Interface mutations in a nanobody against alpha-ribazole phosphatase

The nanobody covered a surface of helices, loops and a strand on alpha-ribazole phosphatase from a Chloroflexota bacterium, where aromatic side chains lay among charged residues and accessible backbone groups. All structures and outcomes described here were computed, by predicting each complex and assessing its interface, and none was measured.

Target sequence: MRKIILVRHGQTNSNIAGTTQGHTDTSLNETGIVQAQKTGEYIRKNYNISESWSSDLTRCQMTINQITKKFTTTKLLREMSFGNWENKKFQVLKKQFPELTKMFVQGSEKFKAPKGESFQDMADRSIRFISKLNDEDNQGDYLIVTHGGLLRILIISFLNMPMKNSVNFYFDNCSITEIAYDLSNNSLLTKLNATEHLK

Starting nanobody sequence: QVQLVESGGGMVQPGGSLRLSCAASGFTFSNNWMSWVRRAPGKGPEWVSYINPNGKTIDYADSVKGRFTISRDNAKNTLYLQMNSLKPEDTALYYCARGADPFFLFLGGIWGQGTQVTVSS

A model of the two together, with the target as the first chain:
């Protein structure tokens, strides 16, 4: 089995403020940079990474740049687009759109922010990304740097779980999650949301 | 390892007050959103309140607004919930929870073992 190493980008100021980011191109704050550096030190020491992918958004590129100098960017690894909900505080959205916010929190297939993406849109592009992983003929472990929402979708896709269960997974900034994966669609979650390297 | 330890629960008459504490260790407390969640007997979890890392963003469930006050002391790695004007329906096991942002704090996140609050005459 190949190891798939999944990392959520480091902290941003939007994480602190509780504002939506989506496709808005935010950067790591000082804490996020330190988190990324510690993550890079740990990964270089503990894994033999043959291929690396990152969301093309700056917060993910800043994170993976502290881990490895060779990586491919892709829009398939972007966070959910929140459309008109981008750059909004969650508490404001909860007051203005209580039913739609409830759908989001519950992982409802009916959720879609105006001009944004649904969970199914996320799942569709995660399937396309996983197909690209299966088309690679190199040996060794893979590194993926992405976002909290997309990570949830990737996990349920690897484990063949229902869409609504994506919201049952939690990821800290710069946490490490590990999947043992083979081309026969056998997947084992061997590490979830590990943060010991961030101490 | 991450640890969250709630304390300060107990029995109180309606209209009384309690102050809950949550001692945190094993993570950078000042980088985390913190919340209180409660579970009444025979019911699912109910979000009570959250507070952002620097303490400037706070929100409450409608059922406790005006009666409960969340606060944090980042120097002591401690989260608090001041509960005033307690009602029988506030009877529950109260948990503190942490997360990197508010999107994970309603039903997800890392929870403590809880402290029991019982409001009855």
């Amino acid at each position: 089995m190949r190891k798939i190493i999944l990392v959520r980008h480091g902290q941003t100021n939007s994480n602190i403020a509780g504002t939506t980011q989506g496709h808005t191109d935010t950067s790591l704050n000082e804490t996020g940079i330190v988190q990324a550096q510690k993550t890079g030190e740990y990964i270089r020491k503990n894994y033999n990474i043959s291929e690396s992918w990152s969301s093309d958004l700056t917060r993910c590129q800043m994170t993976i740049n502290q881990i490895t100098k060779k990586f491919t960017t892709t829009k398939l690894l972007r966070e959910m687009s929140f459309g008109n909900w981008e750059n909004k505080k969650f508490q404001v959205l909860k007051k203005q759109f209580p039913e739609l916010t409830k759908m989001f929190v519950q992982g409802s297939e009916k959720f879609k922010a105006p001009k944004g993406e649904s969970f199914q849109d996320m799942a569709d592009r995660s399937i396309r990304f996983i197909s690209k992983l299966n088309d690679e003929d190199n040996q060794g472990d893979y590194l993926i740097v992405t976002h909290g929402g997309l990570l949830r979708i990737l996990i349920i896709s690897f484990l063949n779980m229902p869409m609504k269960n994506s919201v049952n997974f939690y990821f800290d900034n710069c946490s490490i999650t590990e999947i043992a994966y083979d081309l026969s669609n056998n997947s084992l979650l061997t590490k979830l949301n590990a943060t010991e390297h961030l101490k | 390892q991450v640890q969250l330890v709630e304390s300060g629960g107990g029995m109180v008459q309606p209209g009384g007050s309690l102050r809950l504490s949550c001692a945190a260790s094993g993570f950078t407390f000042s980088n985390n959103w913190m919340s209180w969640v409660r579970r009444a007997p025979g019911k699912g979890p109910e979000w009570v309140s959250y507070i952002n890392p620097n303490g400037k963003t706070i929100d409450y469930a409608d059922s406790v607004k005006g009666r409960f006050t969340i606060s944090r002391d980042n120097a002591k790695n401690t989260l608090y919930l001041q509960m005033n004007s307690l009602k029988p329906e506030d009877t529950a096991l109260y948990y503190c929870a942490r997360g990197a942002d508010p999107f994970f704090l309603f039903l997800g996140g890392i929870w403590g073992q809880g402290t029991q609050v019982t409001v009855s005459s």

Residues were numbered sequentially along each chain, without an antibody numbering scheme. In the starting model, binder Trp33 in CDR1 lay against target Ile16, Ala17 and Gly18 and hydrogen-bonded to the backbone of Asn15, while Asn52 and Pro53 in CDR2 met target Ile16. In CDR3, Arg98 and Asp101 formed salt bridges with target Asp172 and Arg8, respectively. Binder Pro102, Phe103 and Phe106 gathered around target Phe90, and binder Phe104 rested against target Arg152 and Tyr170. All mutations were in the binder, and each variant was built from and compared with the best design so far.

The variant p.Asn31His + p.Trp33Ser + p.Phe106Gln was predicted to weaken binding greatly. It could not be placed reliably on the target, so its contacts were unknown. Asn31 in CDR1 had only grazed the surface, but Trp33 had covered target Ile16 to Gly18 and Phe106 had met target Phe90. Exchanging these rings for polar side chains plausibly removed useful packing, although no single mutation could be blamed.

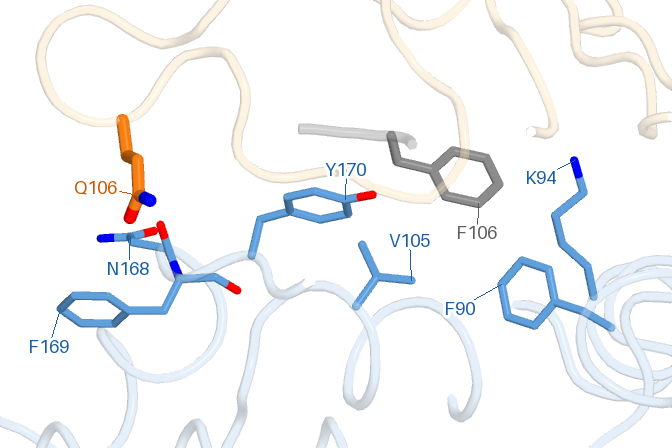
Binder p.Phe106Gln is laid onto the earlier pose near target Phe90, Lys94 and Val105, with the old side chain gray, the new one orange and target residues blue. Each close-up shows one of several predicted models, with close polar atoms joined by dashes; the discussion ignores those that don't recur across predictions.

With p.Phe104Val alone, computed binding went down sharply. The binder's ring had lain against target Arg152 and Tyr170, and the variant had no dependable pose. Phenylalanine offers a flat face to both arginine and tyrosine, and the short, branched valine probably could not reach them.

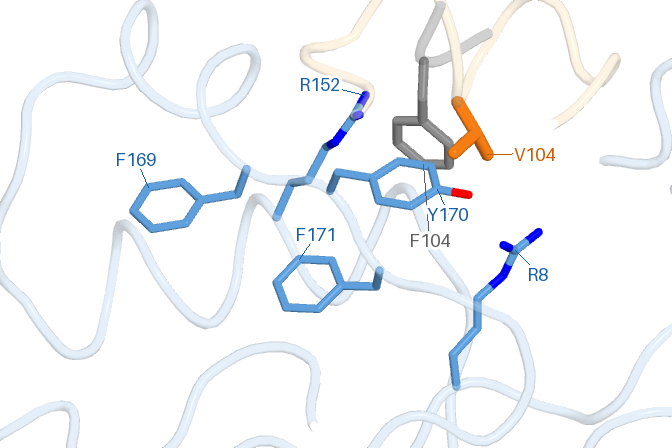
Binder p.Phe104Val is shown with target Arg8, Arg152, Tyr170 and Phe171.

The CDR3 mutation p.Pro102Gln left computed binding about the same. Glutamine kept proline's contacts with target Gly18 and Phe90 and added a hydrogen bond to the Gly18 backbone, while binder Phe103 lost contact with target Thr20. The gain and loss may have offset each other, and the starting design was retained.

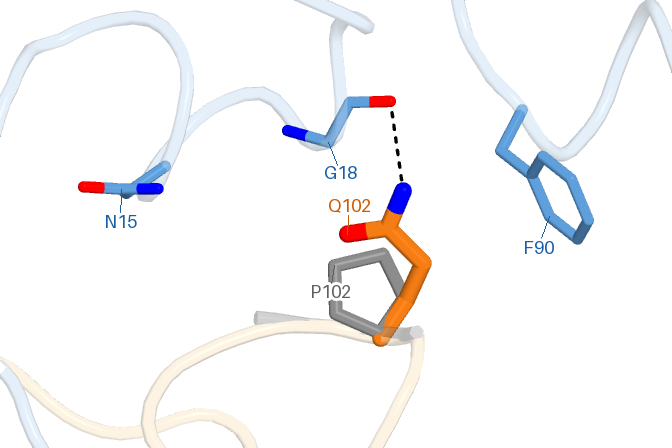
Binder p.Pro102Gln is shown with target Asn15, Gly18 and Phe90.

Further along CDR3, p.Leu107Ser was predicted to strengthen binding. Leucine had made no consistent contact, whereas serine hydrogen-bonded to target Arg152. Binder Asp101 also gained contact with target Asn15, and binder Phe104 with target Arg8 and Gly148. A small hydroxyl side chain suits an arginine neighbour and may have let the loop settle closer. This variant became the best design so far.

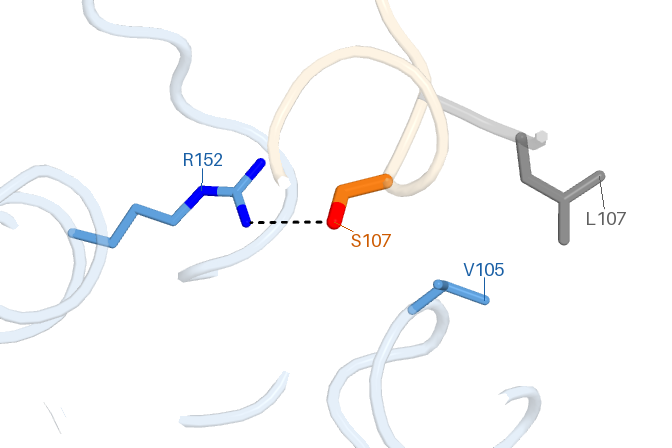
Binder p.Leu107Ser is shown with target Val105 and Arg152, with the old binder laid onto the new pose.

Computed binding fell steeply with p.Thr57Ile in CDR2. Threonine had only brushed target Gln91, and the variant's position on the target was uncertain. Isoleucine adds bulk and removes a hydroxyl beside a polar residue, but so light a contact did not explain the size of the loss.

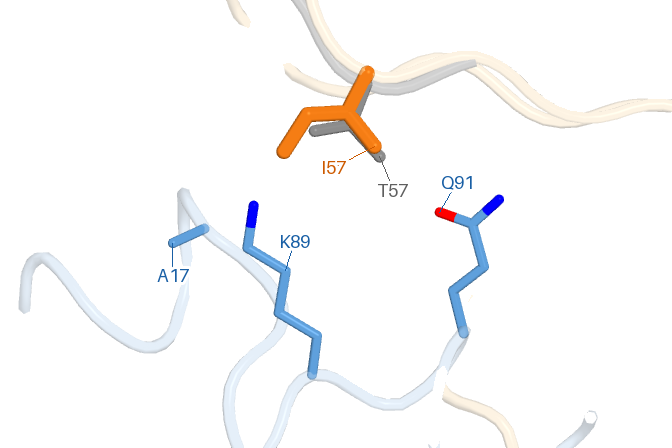
Binder p.Thr57Ile is laid onto the earlier pose beside target Ala17, Lys89 and Gln91.

The combination p.Thr28Ile + p.Thr57Ile + p.Phe106Leu was also predicted to weaken binding greatly, and gave no trustworthy pose. Thr28 in CDR1 had lacked a stable contact, and Phe106 had touched target Phe90. Because p.Thr57Ile alone had produced a large loss, the result said little about the other two mutations.

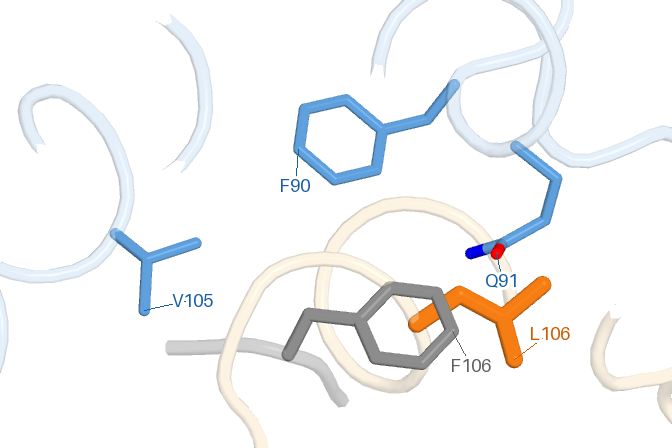
Binder p.Phe106Leu is shown with target Phe90, Gln91 and Val105.

With p.Pro102Ile, computed binding went up. In the best design so far, proline had touched only target Gly18. Isoleucine reached both Gly18 and Phe90, and binder Phe106 gained contact with target Lys94. A larger nonpolar side chain probably suited the aromatic ring, more so than the polar glutamine tried on the starting design. The mutation was carried forward alongside Ser107.

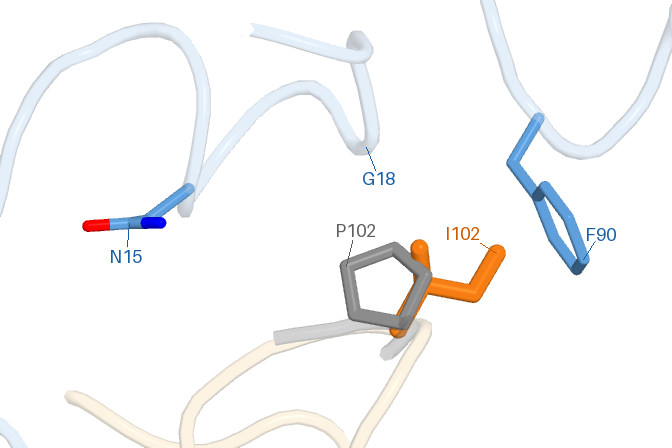
Binder p.Pro102Ile is shown with target Asn15, Gly18 and Phe90.

On this new background, p.Thr57Ile again sent computed binding far down. Threonine had made glancing contact with target Lys89 and Gln91, and the isoleucine variant could not be positioned with confidence. The repeat suggested that this polar patch tolerated a small hydroxyl side chain much better than a larger hydrocarbon.

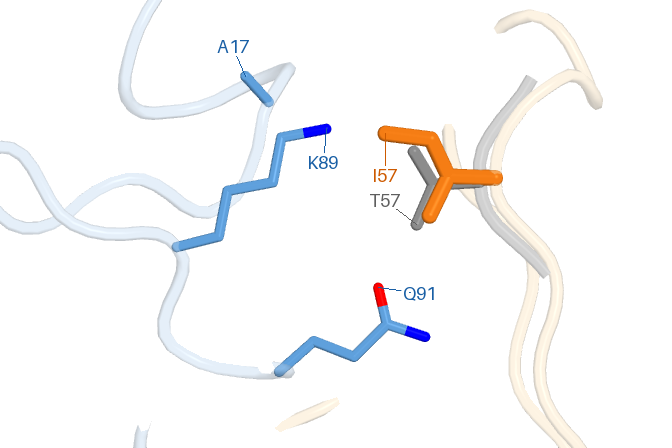
Binder p.Thr57Ile is overlaid on the earlier pose with target Ala17, Lys89 and Gln91.

The CDR3 variant p.Phe103Tyr + p.Phe104Thr + p.Ser107Thr was predicted to weaken binding by a wide margin. Binder Tyr103 kept contact with the target's own Phe104 but left Thr20 and Phe90 for Gly148, Gly149 and Arg152, hydrogen-bonding to target Glu79 and the Gly149 backbone. Binder Phe104 had touched target Arg8, Gly148, Arg152, Tyr170 and Phe171, of which threonine kept only Tyr170. Binder Thr107 lost serine's hydrogen bonds to target Val105 and Arg152. Gains elsewhere, including a salt bridge from binder Asp59 to target Lys94, apparently could not compensate, though the mutations' separate effects were unresolved.

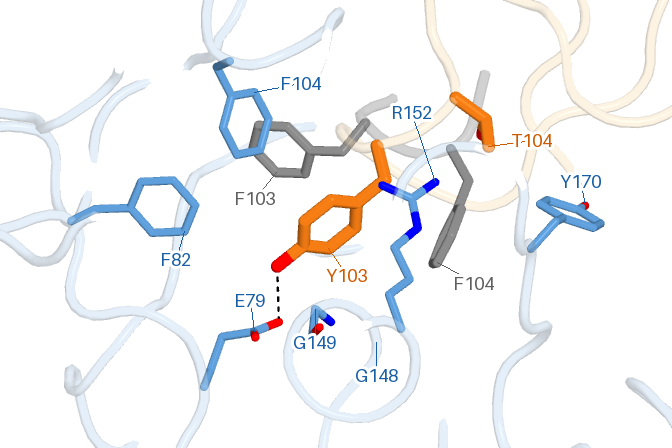
Binder p.Phe103Tyr + p.Phe104Thr is shown with target Glu79, Phe104, Gly149, Arg152 and Tyr170.

In CDR1, p.Thr28Ile made no appreciable difference to computed binding and was not kept. Threonine had no lasting contact and isoleucine merely skimmed target Leu198, consistent with a position at the margin of the interface.

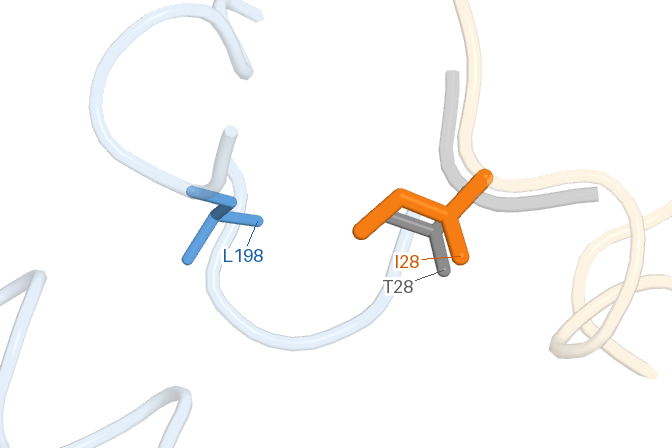
Binder p.Thr28Ile is shown with target Leu198.

Computed binding also held level with p.Gly99Ala in CDR3. The added methyl group turned a faint contact with target Tyr170 into close packing, but binder Arg98 lost its contact with that ring. Binder Ser107 also lost its packing against target Val105 and a backbone hydrogen bond to Arg152. The changes appeared to cancel, and the variant was set aside.

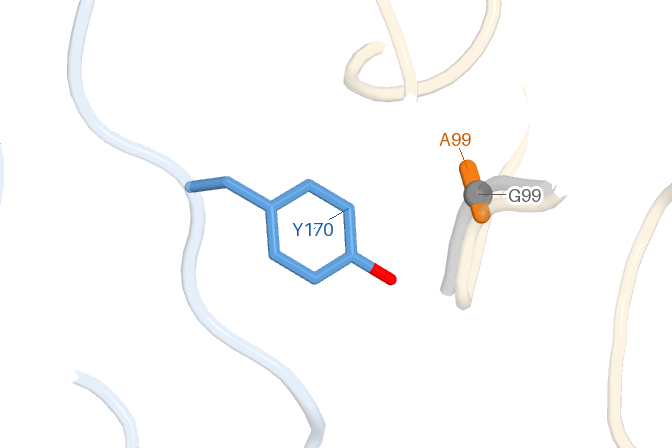
Binder p.Gly99Ala is shown with target Tyr170.

For p.Asn31Asp + p.Asn54Arg + p.Phe106Val, computed binding went down greatly, and no reliable arrangement of the complex emerged. Binder Asn31 had lightly touched target Gln11, Thr31 and Gln35, Asn54 in CDR2 had grazed target Ile16, and Phe106 had lain against target Phe90 and Lys94. Valine may have been too short to reach Phe90, but either new charge could also have contributed.

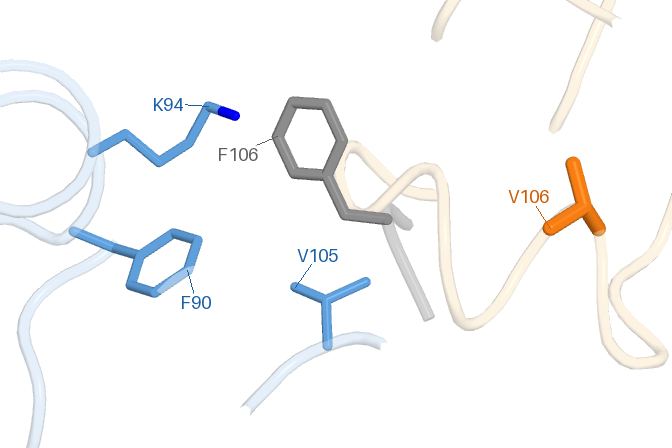
Binder p.Phe106Val is laid onto the earlier pose beside target Phe90, Lys94 and Val105.

The variant p.Lys56Asp + p.Gly99Ala + p.Phe106Leu was predicted to strengthen binding. Leu106 kept contact with target Phe90 and exchanged Lys94 for Val105, a good chemical match for an aliphatic side chain. Ala99 met target Tyr170, with the same losses at binder Arg98 and Ser107 as before. Position 56 in CDR2 made no stable contact as either residue, yet binder Thr57 gained a hydrogen bond to target Lys89, and the backbone of binder Ile58 gained one to target Gln91. The charge reversal may have eased the approach to Lys89. Since p.Gly99Ala alone had been neutral, the gain probably involved one or both of the other mutations. All three were carried forward.

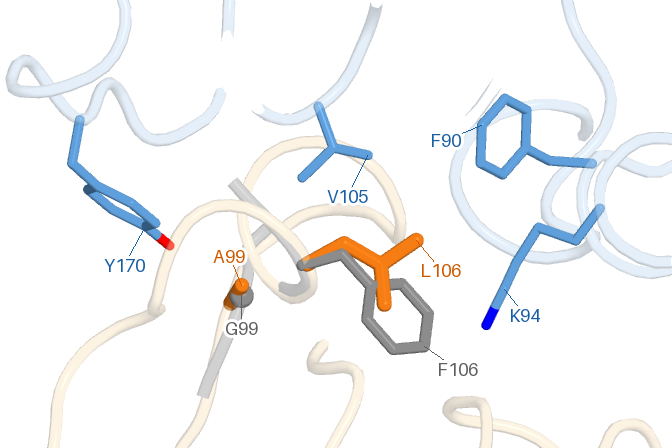
Binder p.Gly99Ala + p.Phe106Leu is shown with target Phe90, Lys94, Val105 and Tyr170.

The mutation p.Ile102Leu left computed binding essentially unchanged. Leucine touched target Gly18 and Phe90 just as isoleucine had, suggesting that nonpolar bulk mattered more here than branching. Isoleucine was retained.

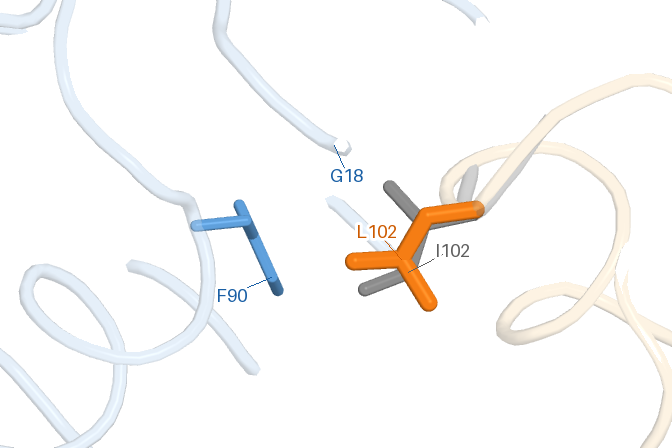
Binder p.Ile102Leu is shown with target Gly18 and Phe90.

With p.Asn52Gly in CDR2, computed binding stayed about where it was. Asparagine's hydrogen bond to the backbone of target Ile16 disappeared, and glycine made no replacement contact. That bond seemed to add little, perhaps because water could satisfy the same groups. The mutation was not adopted.

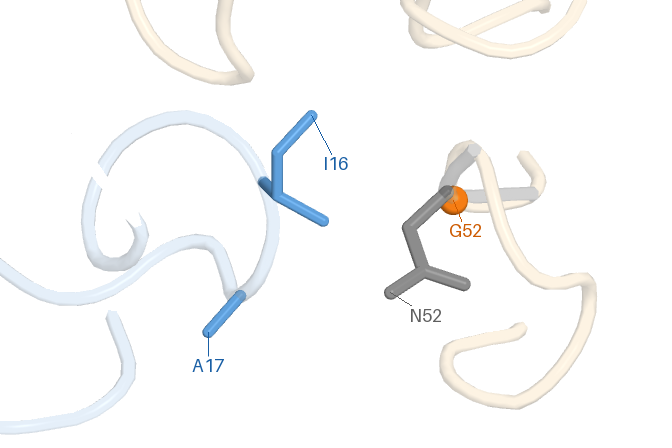
Binder p.Asn52Gly is shown with target Ile16 and Ala17.

The CDR3 mutation p.Phe104Trp was predicted to weaken binding. Tryptophan retained phenylalanine's contacts with target Arg8, Gly148, Arg152, Tyr170 and Phe171, but binder Ser107 lost its hydrogen bond to Arg152. The larger ring may have displaced the arginine or the loop, so the site seemed to have an upper size limit as well as the lower one suggested by valine.

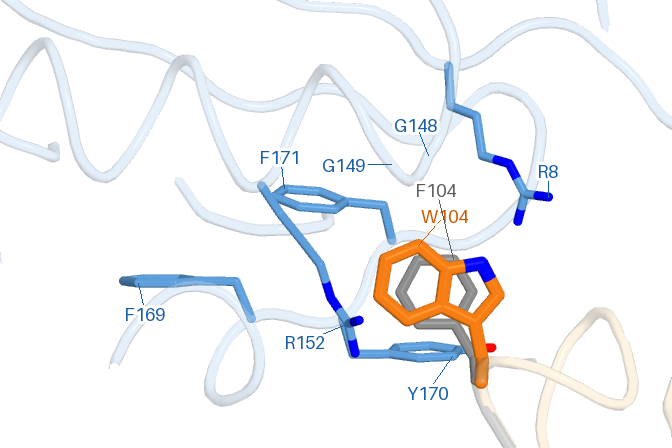
Binder p.Phe104Trp is shown with target Arg8, Gly148, Arg152, Tyr170 and Phe171.

Computed binding dropped sharply with p.Arg98Leu at the base of CDR3. Arginine had formed a salt bridge with target Asp172, and the variant's placement was unreliable. Leucine is shorter and cannot pair with a carboxylate, so the result suggested that the bridge helped anchor the loop, although a role for arginine in the loop's shape was also possible.

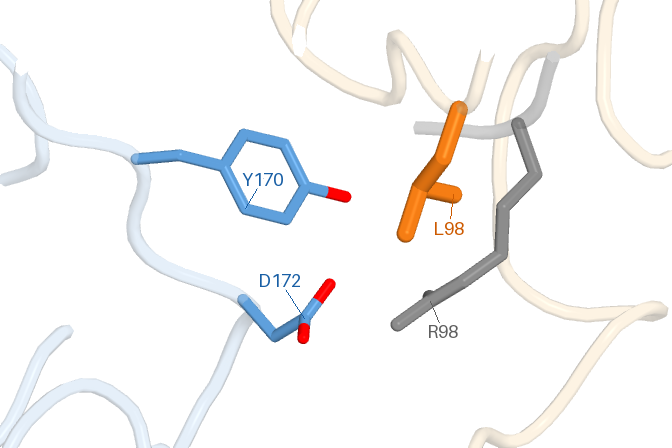
Binder p.Arg98Leu is shown with target Tyr170 and Asp172.

The best design overall carried p.Lys56Asp + p.Gly99Ala + p.Pro102Ile + p.Phe106Leu + p.Leu107Ser. Its interface was modelled with confidence, and its predicted binding was far stronger than that of the starting nanobody.

Final nanobody sequence: QVQLVESGGGMVQPGGSLRLSCAASGFTFSNNWMSWVRRAPGKGPEWVSYINPNGDTIDYADSVKGRFTISRDNAKNTLYLQMNSLKPEDTALYYCARAADIFFLLSGGIWGQGTQVTVSS

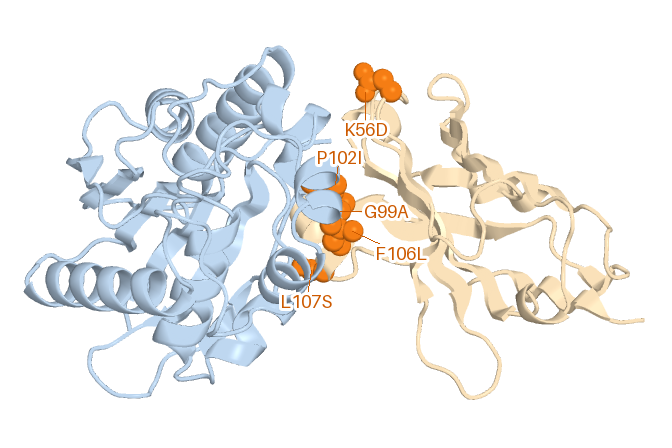
The whole final complex is shown with the target pale blue, the binder pale orange and the side chains that differ from the start as orange spheres.

Taken together, the predictions favored a binder whose CDR3 combined nonpolar packing with a few well-placed polar groups. Position 104 fared best as phenylalanine, among target Arg8, Arg152, Tyr170 and Phe171. Target Phe90 was best served by isoleucine or leucine at binder position 102, accompanied by Phe103 and by leucine or phenylalanine at 106. The favored polar partners were binder Arg98 for target Asp172, Ser107 for target Arg152, and Thr57 beside target Lys89 and Gln91. Binder Trp33 and Asp101 kept their starting contacts in the final model, though neither was tested alone, while positions 28, 52 and 99 each tolerated the substitution tried.

The predictions disfavored shrinking or enlarging binder Phe104, and replacing Thr57 or Arg98 with an aliphatic side chain. Less certainly, because they were tested only in combinations, they also argued against serine at 33, tyrosine at 103, threonine at 107, and glutamine or valine at 106. New hydrogen bonds brought no predicted benefit when binder Phe103 or Phe104 lost packing in exchange.